The surface that this binder covered, on a nucleotidyltransferase from Methanothermobacter, was built mainly from one helix and the loops beside it. Leucine, phenylalanine, methionine and tyrosine formed a hydrophobic strip along that helix, with charged residues around its edges.

The target sequence was: MRILTTPMCEGILRIAGVIGYHVTRKPEDEDADILFVLSETPVSGAVKLKLNTFPQIREAIGTVFRTVQEVDPASLRHSSVDEIDFEVCSPWWHDPAGLREMNSKIKVRVYSDFLREIVEDMGFTIVDLNEDFTVCPDYMELDCIRVPSHRNLPVDPVKRALFRYMYLERKLCTKL

The starting design, a 65-residue minibinder, was: GYNPKVVKQIKKLAKKIFDGEAGKNFIDSLTAREAERFGKGLLAYLRYQNKKDAKKLEKLLKKVR

The predicted pose of the binder on its target:
């Protein structure tokens, strides 16, 4: 059984307890029985993962576990998904409902789908007009809050999410 | 209030495990409260990556105030 993934997805396989996977930067050039890649990766026949938000990371860990369990359970350290430590997907805020309620009072204009997903998960109200703040990826030359894209952040998906959520919290969670 | 020596130790540990200059500069700029919150988030990550560092961070977080 040959399980293949990319550097940006590797951390998800480790959390899910996958044993004996291989990491490649060129998934299109290698044969695999199971291939895990980011959703934007242009490769056919792969399991696509979205890793921008903590809920997406939680769902991706479950998808990786179930996919491997169905085909080769011997490649899993765990016999049940219930043995996986999902605490990494529970962000440091202990009252997410209370934080989301407070954030819902802040109006944010957002450029890009991945930032929209994060901003929505944090509970901000997305608007097209009369915004309190404008957020964009760092590759856009706009006068806005520029959030680092994946090129300027750690490869590990949990580190990336932790940085982006903390960065956005600092930039957006100011008193009006 | 916050213990500034403990806050500095939390930031030092966070910088040790965070890649890149942008991440390290961001960590250096954190207030004491932000460093505590960042540390709590980082603790969850460390538990699957490095149990020794996770224990160290947990002890620091108990003493930060």
């Amino acid at each position: 059984m040959r399980i293949l993934t990319t550097p940006m997805c590797e951390g998800i396989l480790r959390i899910a307890g996958v044993i004996g996977y291989h990491v490649t930067r060129k998934p299109e050039d290698e044969d695999a029985d199971i291939l895990f890649v980011l959703s934007e990766t242009p490769v056919s026949g792969a399991v696509k993962l979205k890793l921008n938000t903590f809920p997406q990371i939680r769902e991706a860990i479950g998808t990786v576990f179930r996919t491997v369990q169905e085909v080769d359970p011997a490649s899993l350290r765990h016999s049940s998904v219930d043995e996986i430590d999902f605490e990494v997907c529970s962000p440091w805020w202990h009252d997410p409902a209370g934080l989301r309620e407070m954030n819902s009072k802040i109006k944010v204009r957002v450029y890009s789908d991945f930032l929209r997903e994060i901003v929505e998960d944090m509970g901000f109200t997305i608007v097209d007009l009369n915004e309190d703040f404008t957020v964009c990826p760092d590759y856009m030359e706009l006068d806005c809050i520029r959030v680092p894209s994946h090129r300027n952040l750690p490869v590990d998906p949990v580190k990336r999410a932790l940085f982006r959520y903390m960065y956005l919290e600092r930039k957006l969670c100011t008193k009006l | 209030g916050y213990n500034p020596k403990v806050v500095k130790q939390i930031k030092k540990l966070a910088k040790k495990i965070f890649d890149g200059e942008a991440g390290k500069n961001f960590i250096d700029s954190l207030t004491a409260r932000e460093a505590e919150r960042f540390g709590k988030g980082l603790l969850a990550y460390l538990r699957y990556q490095n149990k020794k560092d996770a224990k160290k961070l947990e002890k620091l977080l108990k003493k930060v105030r």

All structures and changes in binding were computed, and none was confirmed by measurement. Each variant was made from the template, meaning the best design up to that point, and compared with it. Changes were always made in the binder.

The first variant, Glu34Lys, had lower predicted affinity than the starting template. Glu34, in binder helix 3, had rested against target Met166 and formed a salt bridge with target Arg170. The variant could not be placed on the target with confidence, but reversing the charge probably turned attraction into repulsion. Glu34 stayed.

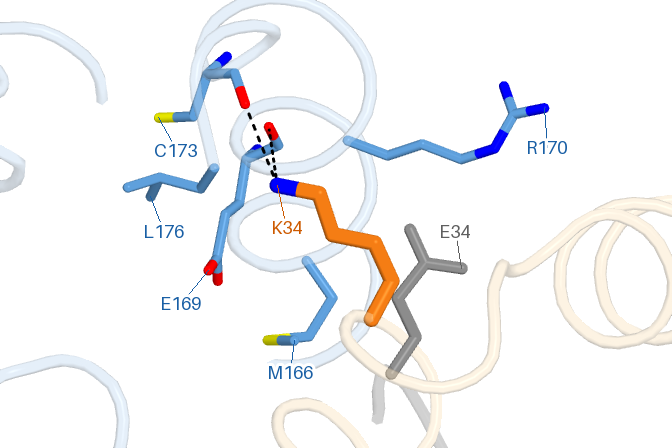
Glu34Lys is shown near target Met166, Glu169 and Arg170, with the old side chain gray, the new one orange and target residues blue. These views use one predicted model apiece and draw its polar contacts as dashes; the description keeps to bonds found in a majority of the models.

When Ser29Phe+Glu34Pro+Arg47His went into the binder, predicted affinity fell sharply, and the template stood. Ser29 in helix 2 had hydrogen-bonded to target Arg170, the partner of binder Glu34, while Arg47 had only grazed target Glu87. No reliable binding arrangement emerged. Removing both polar partners of that arginine was a plausible cost, as was proline in a helix, but the effects could not be separated.

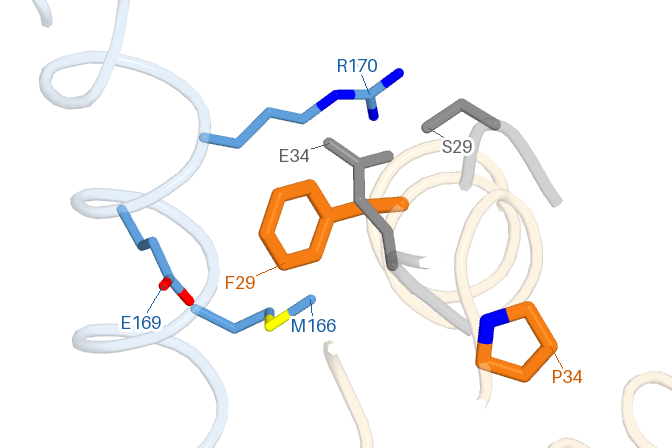
Ser29Phe+Glu34Pro is overlaid on the template's pose beside target Met166, Glu169 and Arg170.

Phe18Met gave a binder predicted to be tighter, and it became the template. From the loop after helix 1, phenylalanine had lain against target Pro154, Lys159 and Phe163; methionine kept the contacts with Pro154 and Phe163. The contacts alone did not explain the gain, though a flexible hydrophobic chain may have fitted more easily than a ring.

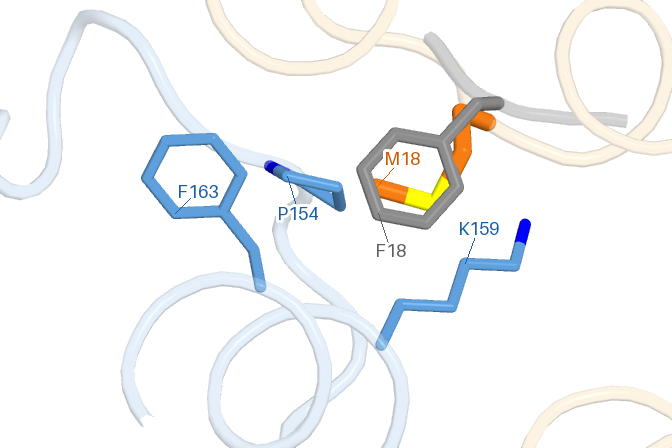
Phe18Met is shown with target Pro154, Lys159 and Phe163.

For this binder, Phe26Tyr hindered predicted binding and was dropped. The ring, in helix 2, still sat on target Phe163, Met166 and Tyr167 and gained a hydrogen bond to the Met166 backbone, but lost its packing against target Arg170. The new bond perhaps failed to repay the cost of taking a hydroxyl out of water.

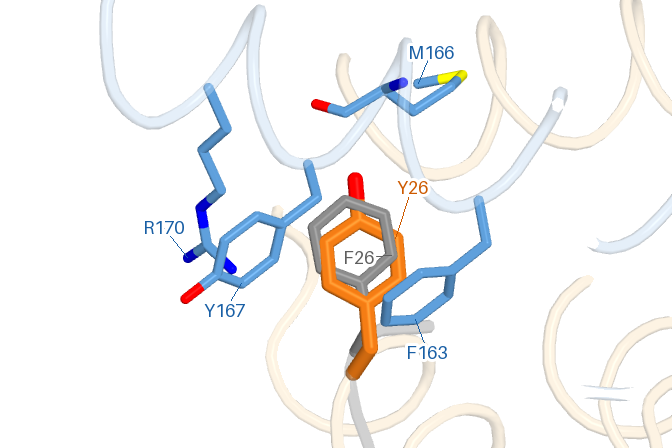
Phe26Tyr is shown with target Phe163, Met166, Tyr167 and Arg170.

With Arg33Val, computed affinity remained about the same, so the template was unchanged. Arg33 in helix 3 had leaned on target Leu176, whereas valine found no lasting partner. That contact apparently contributed little.

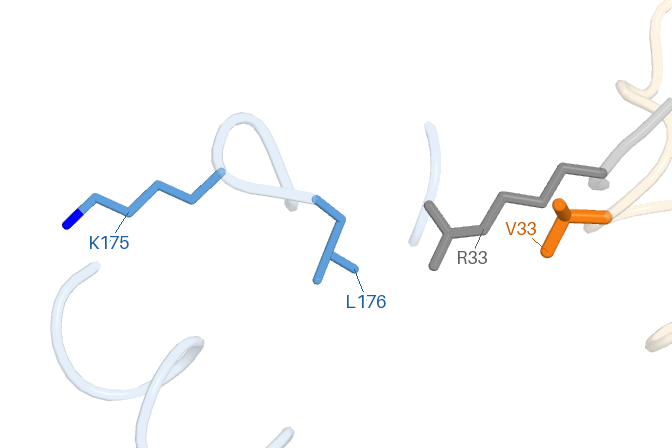
Arg33Val is shown near target Lys175 and Leu176.

Putting Met18Glu+Arg37Val+Phe38Asn into the binder lowered predicted affinity, and none was kept. Glu18 only skimmed target Pro154 and Phe163. In helix 3, position 37 lost its salt bridge to target Glu169, and position 38 kept target Met166 but lost Leu162. The binder shifted, and its Arg33 took over the bridge. Polar side chains probably suited the hydrophobic strip poorly, although no single change could be blamed.

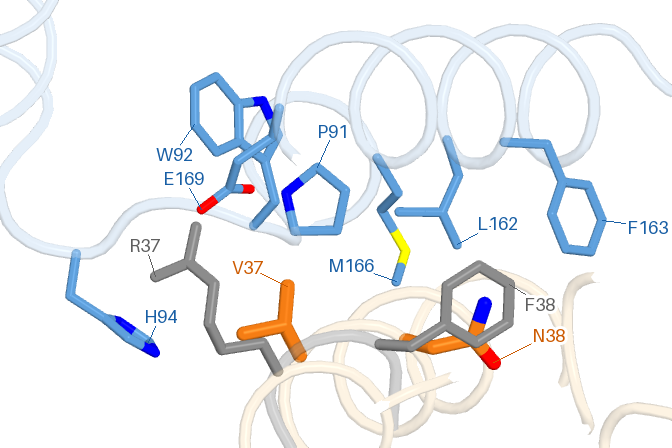
Arg37Val+Phe38Asn is shown with target Pro91, Trp92, Leu162, Met166 and Glu169.

Tyr48Val was modelled as tighter than the template and was carried forward. Farther along helix 3, tyrosine had contacted target Ile15 and Val88, whereas valine met Ile15 and Asp85. A compact hydrophobic group seemed to suit this edge of the site better than a large ring.

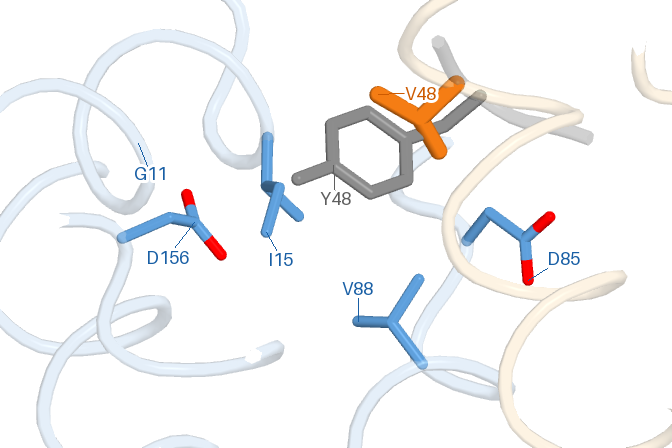
Tyr48Val is shown with target Ile15, Asp85 and Val88.

Gly23Ser helped predicted binding and joined the template. Glycine had brushed target Asn152 and Phe163; serine also brushed Leu153 and Pro154, while binder Met18 lost its packing on that proline. Such light contacts explained little, but replacing a flexible glycine may have steadied helix 2.

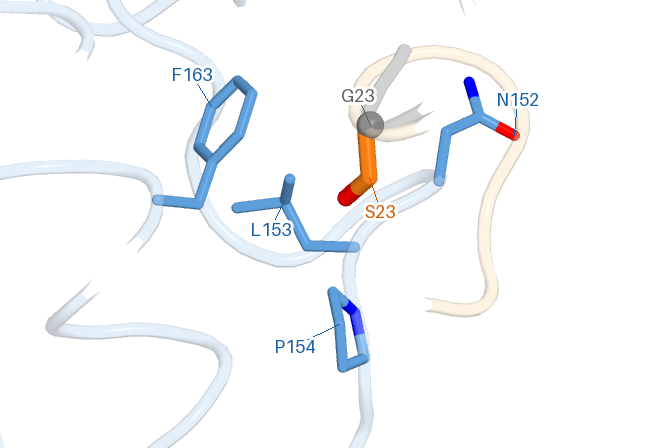
Gly23Ser is shown with target Asn152, Leu153, Pro154 and Phe163.

Ala44Lys left expected affinity about level and was not adopted here. The lysine, in helix 3, kept alanine's contact with target Glu87 and added a hydrogen bond to the backbone of target Ser90. Competition from water may have left that bond with little net value.

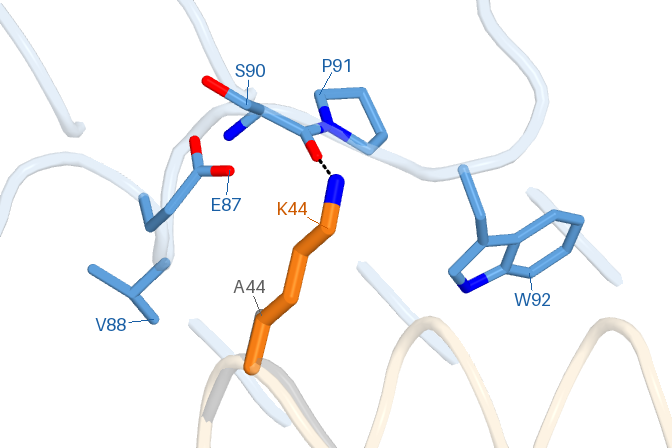
Ala44Lys is shown with target Glu87, Ser90 and Pro91.

When Ile17Leu+Arg37Ala+Val48Leu was introduced, predicted affinity dropped steeply, and the set was discarded. Position 17 in helix 1 kept its backbone hydrogen bond to target Lys159. Ala37 could not bridge to target Glu169, and Leu48 held target Val88 but lost Ile15 and Asp85. Either loss could have mattered, and gains elsewhere, including a hydrogen bond from binder Tyr45 to target Asp156, did not compensate.

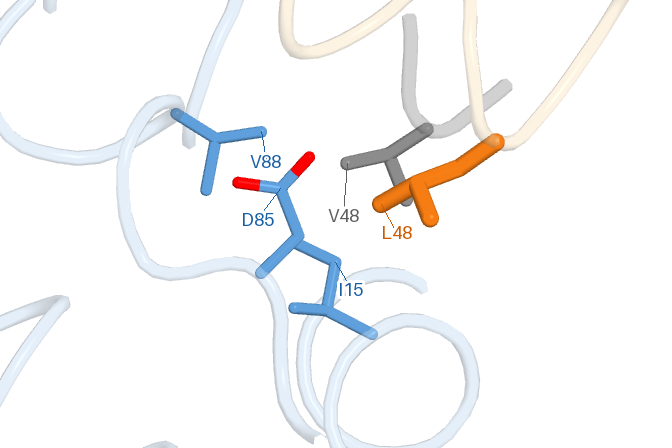
Val48Leu is shown with target Ile15, Asp85 and Val88.

Leu30Met yielded a binder computed to be tighter, which became the template. In the loop between helices 2 and 3, both side chains made only glancing contact with target Arg170, so the benefit was possibly indirect. A backbone hydrogen bond to that arginine passed from binder Ser29 to Phe26, and binder Gln49 settled against target Arg14.

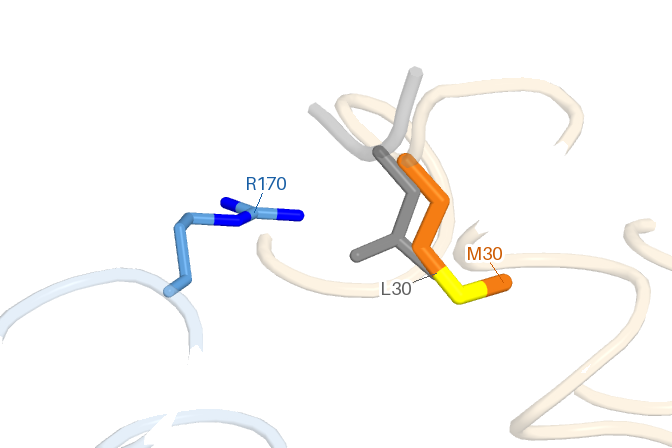
Leu30Met is shown beside target Arg170.

Ser23Val+Arg37Ala+Phe38Trp hindered modelled binding and was set aside. Val23 sat more fully on target Pro154 and Phe163 than serine had. However, Ala37 gave up the bridge to target Glu169, and Trp38 kept target Met166 while losing Leu162. These losses presumably outweighed the added packing.

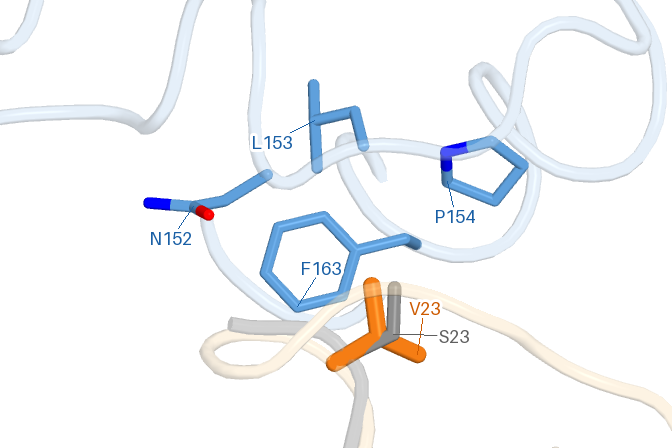
Ser23Val is shown with target Asn152, Leu153, Pro154 and Phe163.

With Phe26Trp+Arg37Ala+Arg47Leu, predicted affinity was greatly diminished, and the template stood. Trp26 kept the same partners as phenylalanine, and position 47 had no stable contact before or after. The clearest loss was again the bridge to target Glu169, though a cost from the bulkier ring or from Leu47 could not be excluded.

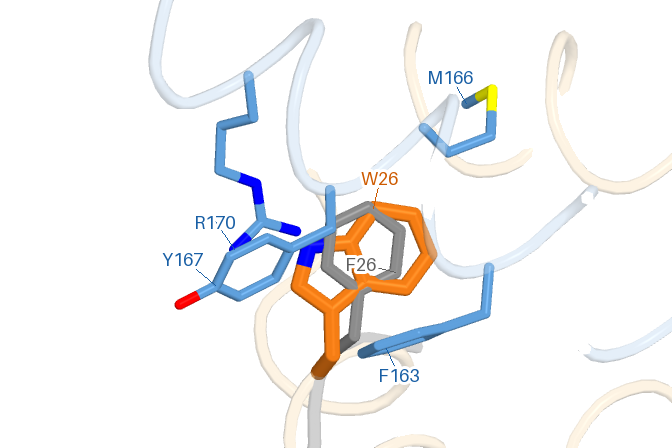
Phe26Trp is shown with target Phe163, Met166, Tyr167 and Arg170.

When Phe38His+Ala44Lys+Tyr45Ile went in, predicted affinity rose, and all three were carried forward. His38 preserved the packing on target Leu162 and Met166, and Lys44 hydrogen-bonded to the backbone of target Pro91. Ile45 kept target Val158 and Lys159 while trading Asp156 for the hydrophobic Val88 and Leu162. Elsewhere, binder Asp19 bonded to the backbone of target Val155, and binder Gln49 left target Arg14. Since Ala44Lys alone had been neutral in an earlier template, the gain probably involved the other changes or their combination.

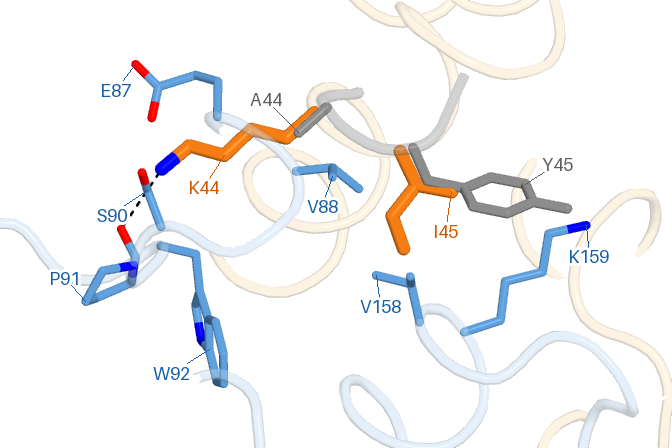
Ala44Lys+Tyr45Ile is shown with target Glu87, Val88, Pro91, Val158 and Lys159.

Glu21Thr+Lys44Met+Ile45Trp was predicted to bind more loosely than the template and was not kept. Position 21 in helix 2 retained its backbone bond to target Asn152, but Met44 lost the bond to target Pro91. Trp45 gained a hydrogen bond to target Asp156 while losing Leu162, perhaps a poor exchange for hydrophobic packing.

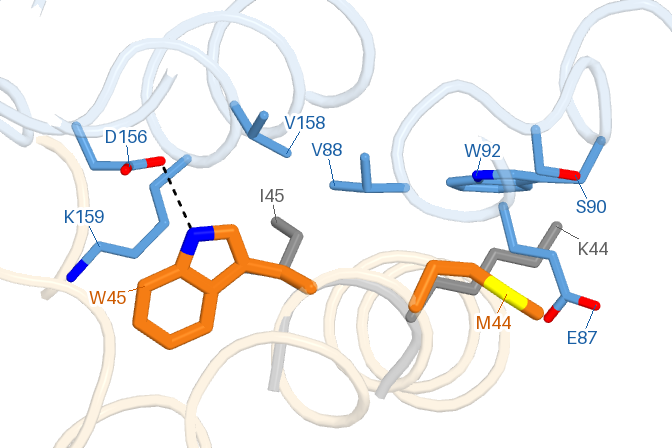
Lys44Met+Ile45Trp is shown with target Glu87, Val88, Asp156, Val158 and Lys159.

The best design overall carried Phe18Met+Gly23Ser+Leu30Met+Phe38His+Ala44Lys+Tyr45Ile+Tyr48Val. It was predicted to bind far better than the start, with a confidently modelled interface.

Its sequence was: GYNPKVVKQIKKLAKKIMDGEASKNFIDSMTAREAERHGKGLLKILRVQNKKDAKKLEKLLKKVR

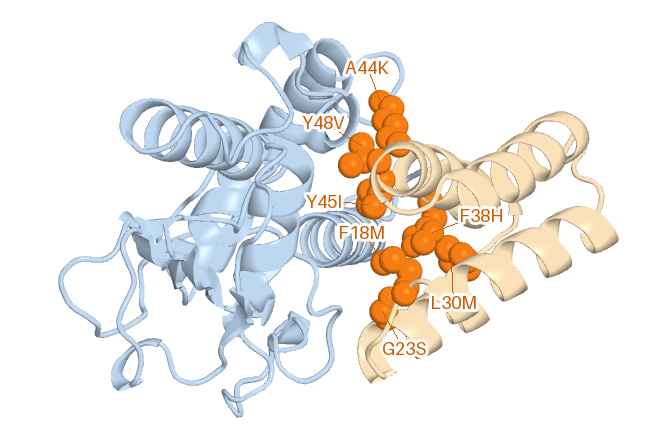
The whole final complex is shown with the target pale blue, the binder pale orange and side chains that differ from the start as orange spheres.

The predictions favored a binder that covered the hydrophobic strip with moderately sized side chains. Binder Phe26 lay on target Phe163, Met166 and Tyr167, while a phenylalanine or histidine at binder position 38, together with Leu42 and Ile45, covered target Leu162. At the binder's margins, they favored flexible methionines at 18 and 30, a small serine at 23 and a compact valine at 48.

They also favored polar anchors: binder Ser29 and an acidic Glu34 for target Arg170, a basic Arg37 for target Glu169, and backbone hydrogen bonds to target Asn152 and Lys159. Every variant lacking Arg37 fared worse, although it was never changed alone. The predictions argued against lysine at binder position 34 and tyrosine at 26 and, less certainly, against combinations that gave up packing on target Leu162.